Our target was inorganic pyrophosphatase from Xanthomonas axonopodis pv. citri, the enzyme that splits pyrophosphate into phosphate. The site combined loops rich in glycine and acidic residues, neighboring strands, and the end of the last helix with its tail.

Here is the target: MGLELVTSGKNLPEEINVVIEIPKDSEPVKYEVDKASGAIFVDRILSTPMRYPCNYGYVPNTLCGDGDPADVLVVLPLPLVPGSVVRCRPVGVLRMSDEAGSDEKILAVPIEKIFSGYAHIEDINQVSSHWMERIGHFFEHYKDLEKGKWVKLDGWGGAAEAKRILTESVERYNSDAP

And here is the starting design, a helical minibinder of 91 residues: GVKRLKKKLKKLVKGLKKFFKKNPNPTRYELREVFDKYMSDSEYKKIMREYFENNGGFDRSEVRVLWLLRLAIRTGSRADIRAAREMALAQ

Modelled complex:
């Protein structure tokens, strides 16, 4: 019941709720949170031995052009428990392409109340190259062992682009309500 | 191409309707098995992109069934499974 009540956030696109599915530095296990039970299910074991470089999740009640919720990479030096909800500020977007077409990963940091160490980060040019290089490397290669699958990085966009994507995804979600 | 994806969508919608008639309260795993029988994640994304970007001639009600199925699989929630069932049975 509780997770079903989590919305995209109260001050979109400036602040978003991110439901964490994969912790930073975790083994390549894709978890999914079951809203009905609150249980954490194993979706699949990825073929790669690589570890996720940051916390990874989604924004509830969003619908991107590829038919899925908006994916978010939450930059934080600590792992977050799958199923946790963290309030974040979008600061950038990783643009990529794969065998199914274009894809985007929103880059976000927790709000200042949760982690003051990144309060100064407002845009992609203030994110350390260490984070950006590790994230890019992971996504470019994590499908390398999967036949017929590939990823090509198309670069990083800034906070304005990330916020536009989030605003559009909320609008799309609301217009397709049954 | 787009023609092949339209055929897959029509087959999925028909198969899902038949499935729900026999299984009105399925688990997310049973729904994932139904989805996987007809298409891949990549094919799903192509359909959705074509629908949103170019109105690639996909039927809106069939796309809505597909999206609600995908959402029910993603969330596992009773409300989302019920919405997918209701839309599929209405086809």
């Amino acid at each position: 019941m509780g997770l079903e009540l989590v919305t995209s956030g109260k001050n979109l696109p400036e602040e978003i709720n991110v439901v964490i599915e994969i912790p930073k530095d975790s083994e390549p296990v894709k978890y999914e949170v079951d809203k009905a039970s609150g249980a954490i299910f194993v979706d699949r074991i990825l073929s790669t031995p690589m570890r996720y470089p940051c916390n990874y999740g989604y924004v509830p009640n969003t619908l991107c052009g590829d038919g899925d919720p908006a994916d978010v990479l939450v930059v934080l030096p600590l792992p977050l428990v799958p199923g946790s909800v963290v309030r974040c500020r979008p600061v950038g977007v990783l643009r990529m392409s794969d065998e199914a077409g274009s894809d985007e990963k929103i880059l976000a940091v927790p709000i200042e109340k949760i982690f003051s160490g990144y309060a100064h980060i407002e845009d992609i040019n203030q994110v350390s190259s260490h984070w950006m290089e590790r994230i890019g490397h992971f996504f470019e290669h994590y499908k390398d062992l999967e036949k017929g699958k590939w990823v090509k990085l198309d670069g990083w966009g800034g906070a304005a682009e990330a916020k536009r994507i989030l605003t559009e995804s909320v609008e799309r979600y609301n217009s397709d309500a049954p | 191409g787009v023609k092949r994806l339209k055929k897959k969508l029509k087959k999925l919608v028909k198969g899902l309707k038949k499935f729900f008639k026999k299984n009105p309260n399925p688990t997310r795993y049973e729904l994932r098995e139904v989805f996987d029988k007809y298409m891949s994640d990549s094919e799903y994304k192509k359909i959705m992109r074509e629908y949103f970007e170019n109105n690639g001639g996909f039927d809106r009600s069939e796309v809505r069934v597909l999206w609600l199925l995908r959402l029910a699989i993603r969330t596992g929630s009773r409300a989302d499974i019920r919405a997918a069932r209701e839309m599929a049975l209405a086809q």

At the outset, the binder's helix 3 lay along the target loops around D66 and A100, helix 4 reached target Y173 and P178, and helix 2 met the strands bearing target E32 and F41. Every structure and outcome here was computed, with no binding experiment behind it. A script chose the mutations, and each candidate was built on the current lead and compared with it.

## Candidate 1: Y29F, S40T, R82Q

We began with Y29F in helix 2, S40T in a loop and R82Q in helix 5. Of the original residues, only Y29 had a steady partner, target F41. Under these mutations, the predicted interface became stronger, and this candidate took the lead.

Binder F29 still rested against target F41, while T40 and Q82 made no lasting contact. The hydroxyl looked dispensable, but we could not credit any single mutation.

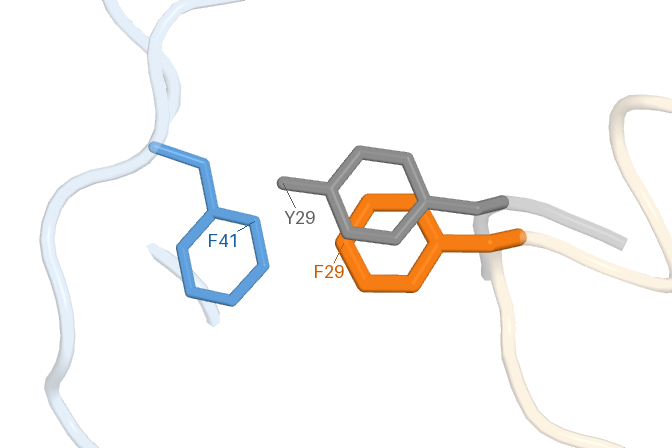
Y29F beside target F41, with the old side chain gray, the new one orange and the target blue. Throughout, dashed lines are the polar contacts of just the one model drawn; only those that persist from model to model count as bonds in the text.

## Candidate 2: W67Q, G76Y

Binder W67, in helix 4, nestled against target L63, Y173, A177 and P178, while loop residue G76 grazed target D34 and A36. With W67Q and G76Y set against the current lead, the advantage in predicted binding went to the lead.

Q67 kept only target L63, although Y76 settled against target D34 and A36 and formed a backbone hydrogen bond with the latter. Losing the broad tryptophan ring probably outweighed those gains, though neither mutation was tested alone.

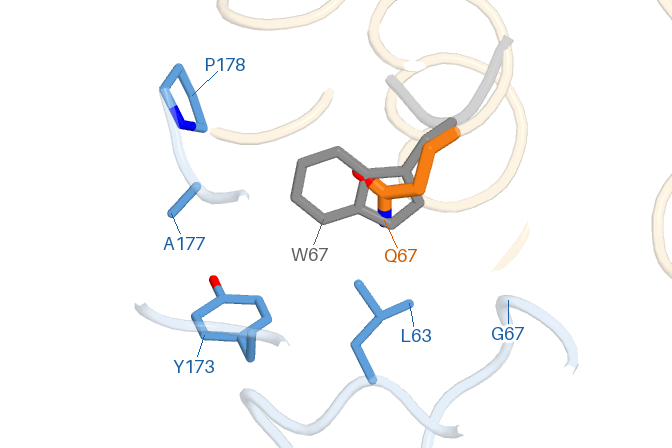
W67Q among target L63, Y173, A177 and P178.

## Candidate 3: R49K

In helix 3, binder R49 formed a salt bridge with target D66 and hydrogen bonds to the backbone of target G65, A100 and S102. The R49K mutation left computed affinity about level, and we kept the current lead.

Lysine lost the salt bridge but preserved those hydrogen bonds, which may explain why it could stand in.

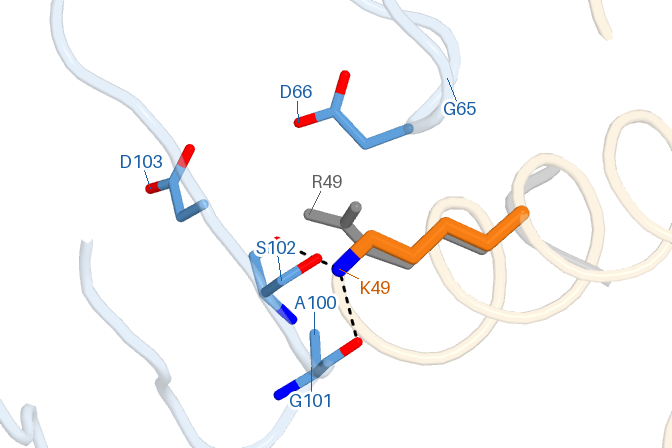
R49K near target G65, D66, A100 and S102.

## Candidate 4: F29R

Back in helix 2, binder F29 leaned on target F41. Under F29R, the modelled interface became neither stronger nor weaker, so phenylalanine stayed.

Arginine only brushed F41, while binder R28 gained hydrogen bonds to the backbone of target E32 and V33. Either the aromatic contact mattered little, or the neighbor compensated.

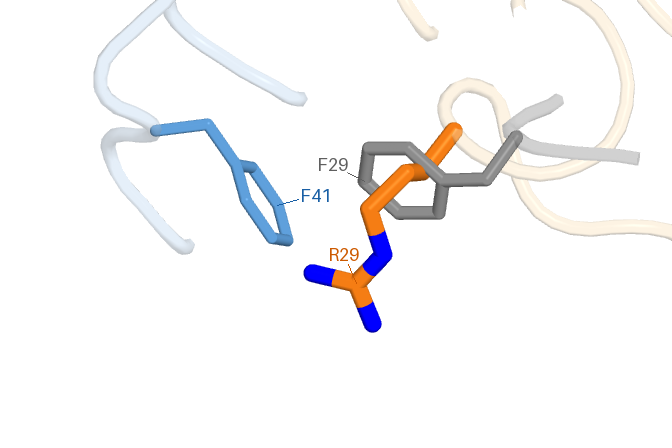
F29R next to target F41.

## Candidate 5: T75R

Binder T75, at the end of helix 4, lay against target K35, their backbones sharing a hydrogen bond. T75R versus the current lead was a tie in predicted binding, and we left it behind.

Arginine gave up target K35 and lay against target E4, apparently an even trade.

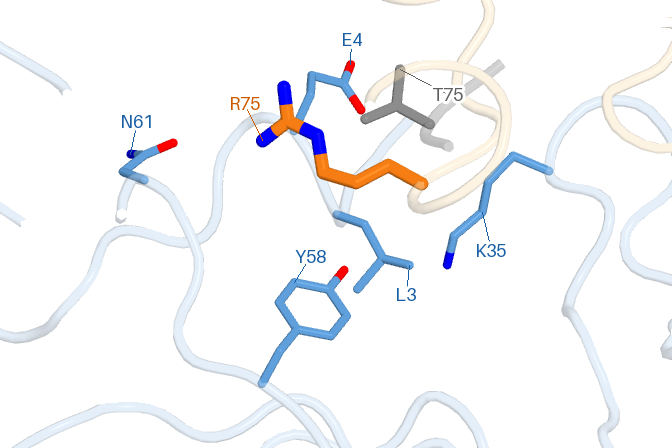
T75R with target E4, K35 and Y58.

## Candidate 6: S42D, V63I, W67R

Next came S42D in helix 3, with V63I and W67R in helix 4. S42 had skimmed target E99 and A100, V63 had touched target P178, and W67 had covered the patch around target Y173. Together, the mutations compromised predicted affinity and were dropped.

D42 gained a salt bridge to target K149 but sat near the like charge of target E99. I63 still touched P178, and R67 exchanged packing against target Y173 and A177 for a hydrogen bond to the Y173 backbone. Repulsion, loss of the ring, or both could have been responsible.

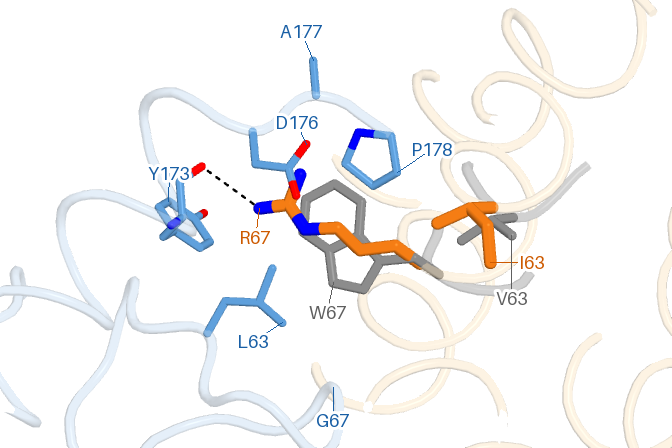
W67R and V63I near target L63, Y173 and P178.

## Candidate 7: E50A

Binder E50, in helix 3, had no regular partner on the target. Under E50A, the predicted interface grew stronger, giving us a new lead.

Alanine made no contact either, but binder K45 gained a salt bridge with target D66. Removing a negative charge from a helix facing acidic loops may have helped, as may alanine's preference for helices.

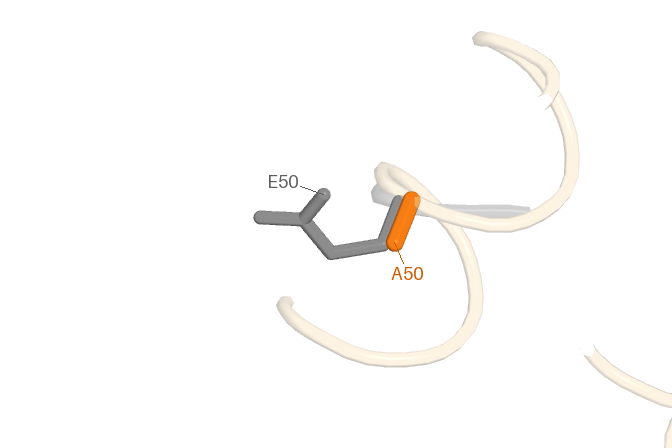
E50A, with no target residue close enough to draw.

## Candidate 8: E86R

What about E86R, at a helix 5 glutamate that also lacked a target partner? In predicted binding, the current lead held the advantage and stayed.

R86 did not engage the target, and binder K45 gained a salt bridge to target D68, so the contacts did not explain the loss. Evidently, adding positive charge was no general recipe.

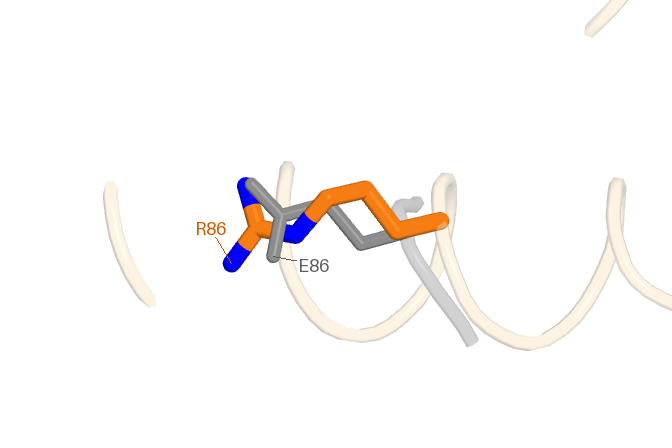
E86R, with no target residue in view.

## Candidate 9: L71K

Binder L71 sat in helix 4 without a persistent target contact. The L71K mutation spared modelled affinity without improving it, and was not kept.

Lysine formed a hydrogen bond with target Y173, but binder W67 lost its contact with that tyrosine, and binder R74 its salt bridge with target E21. The gain and losses plausibly cancelled.

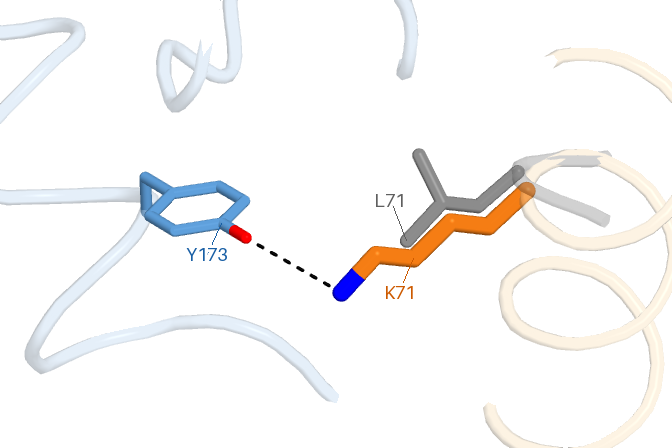
L71K beside target Y173.

## Candidate 10: K3A, R4M, M48F

K3A and R4M changed helix 1 residues outside the interface, while M48F changed a helix 3 residue lying on target D66 and G67. Under this combination, the computed interface was neither stronger nor weaker, and the current lead stood.

F48 kept those contacts and also reached target P178. The ring seemed to fit, though the accompanying mutations could have masked its effect.

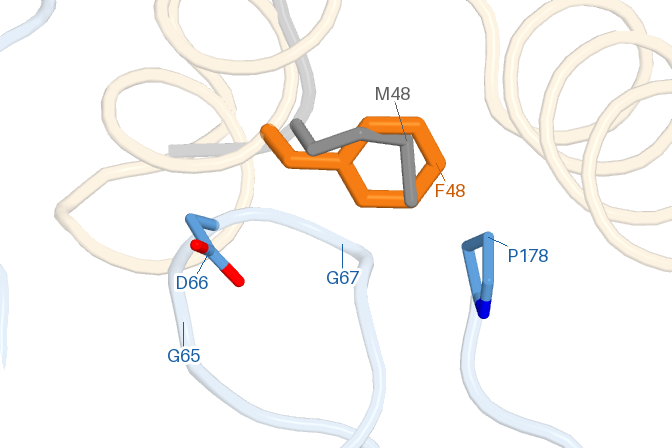
M48F with target G65, D66, G67 and P178.

## Candidate 11: K14R, M87Q

Neither binder K14, in helix 1, nor M87, in helix 5, consistently touched the target. When K14R and M87Q faced the current lead, predicted binding favored the candidate, and both were carried forward.

The new residues added no contacts, so the interface offered no explanation, and we could not tell which mutation mattered.

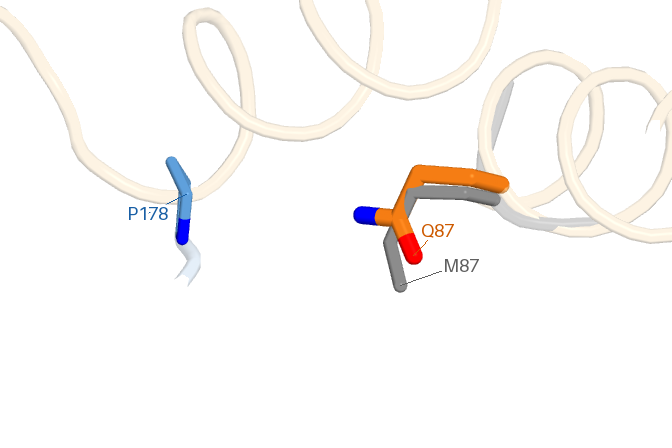
M87Q with target P178.

## Candidate 12: F29Y

Here we restored the original tyrosine in helix 2, where binder F29 met target F41. The F29Y mutation left predicted affinity essentially unchanged, so we kept phenylalanine.

Tyrosine made only glancing contact with F41. Together with the arginine result, this suggested a tolerant position, and cautioned against crediting Y29F for the first candidate's gain.

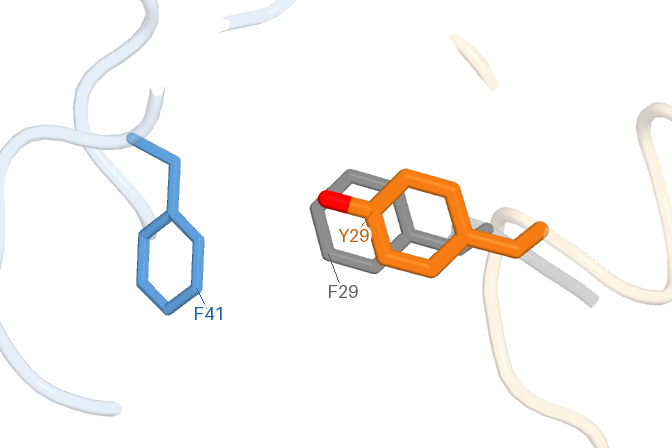
F29Y alongside target F41.

## Candidate 13: Y51H

Binder Y51, in helix 3, rested on target P178. Under Y51H, the modelled interface became weaker, and tyrosine stayed.

Histidine still touched the proline, but binder K45 lost its salt bridge to target D66, and binder M48 its packing there. Perhaps the smaller, more polar ring supported this helix less well against the target.

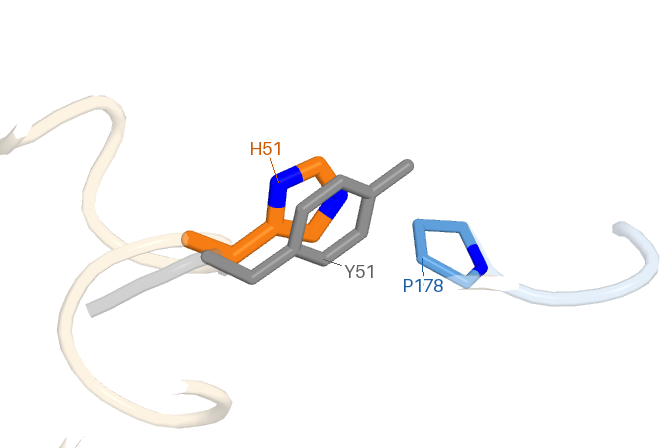
Y51H beside target P178.

## Candidate 14: E62Q

Binder E62, in helix 4, had no stable target contact. E62Q versus the current lead gave the candidate a slight edge in predicted binding, and we kept it.

Glutamine found no partner either. Less negative charge near an acidic site might have helped, but the contacts showed no cause.

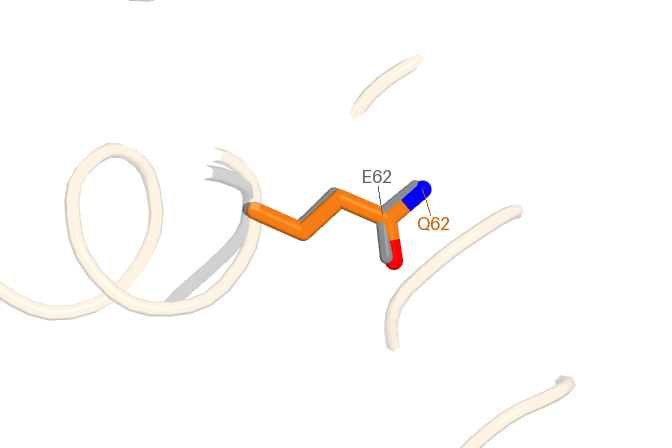
E62Q, with no target residue near enough to show.

## What this target wanted

That last candidate was the best overall, carrying K14R, Y29F, S40T, E50A, E62Q, R82Q and M87Q. Its predicted binding was far better than the starting design's, and its interface was modelled with confidence.

Here is its sequence: GVKRLKKKLKKLVRGLKKFFKKNPNPTRFELREVFDKYMTDSEYKKIMRAYFENNGGFDRSQVRVLWLLRLAIRTGSRADIQAAREQALAQ

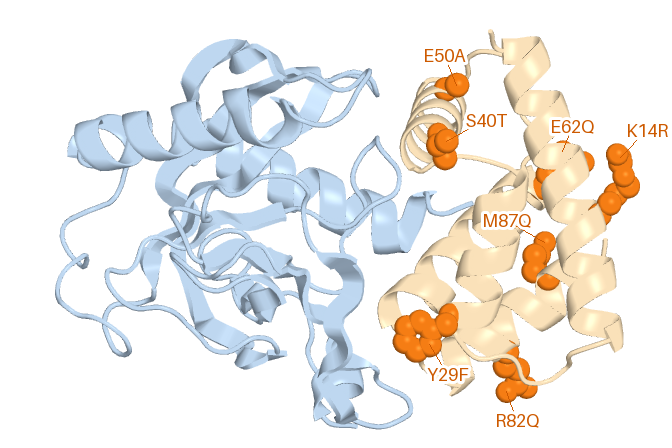
The final complex, with the target pale blue, the binder pale orange and side chains that differ from the start as orange spheres.

So what did the predictions favor? Around target L63, Y173 and P178, they favored large aromatic side chains at binder W67 and Y51, beside F52, which was never varied. Along the acidic loops, the best design used positive side chains: binder K45 paired with target D66, binder R70 with target D68, and either arginine or lysine at binder position 49 bonded to the loop backbone. Binder R28 likewise paired with target E32 and D34, although it, K45 and R70 went untested. Binder position 48 appeared to accept methionine or phenylalanine, and position 29 was permissive.

The predicted gains came largely without new direct contacts, and included neutral replacements for binder E50 and E62. The predictions argued against E86R, possibly against an acid near target E99, and against trading the binder's large aromatic rings for more polar side chains, with the caveat that W67 was only ever changed alongside other residues.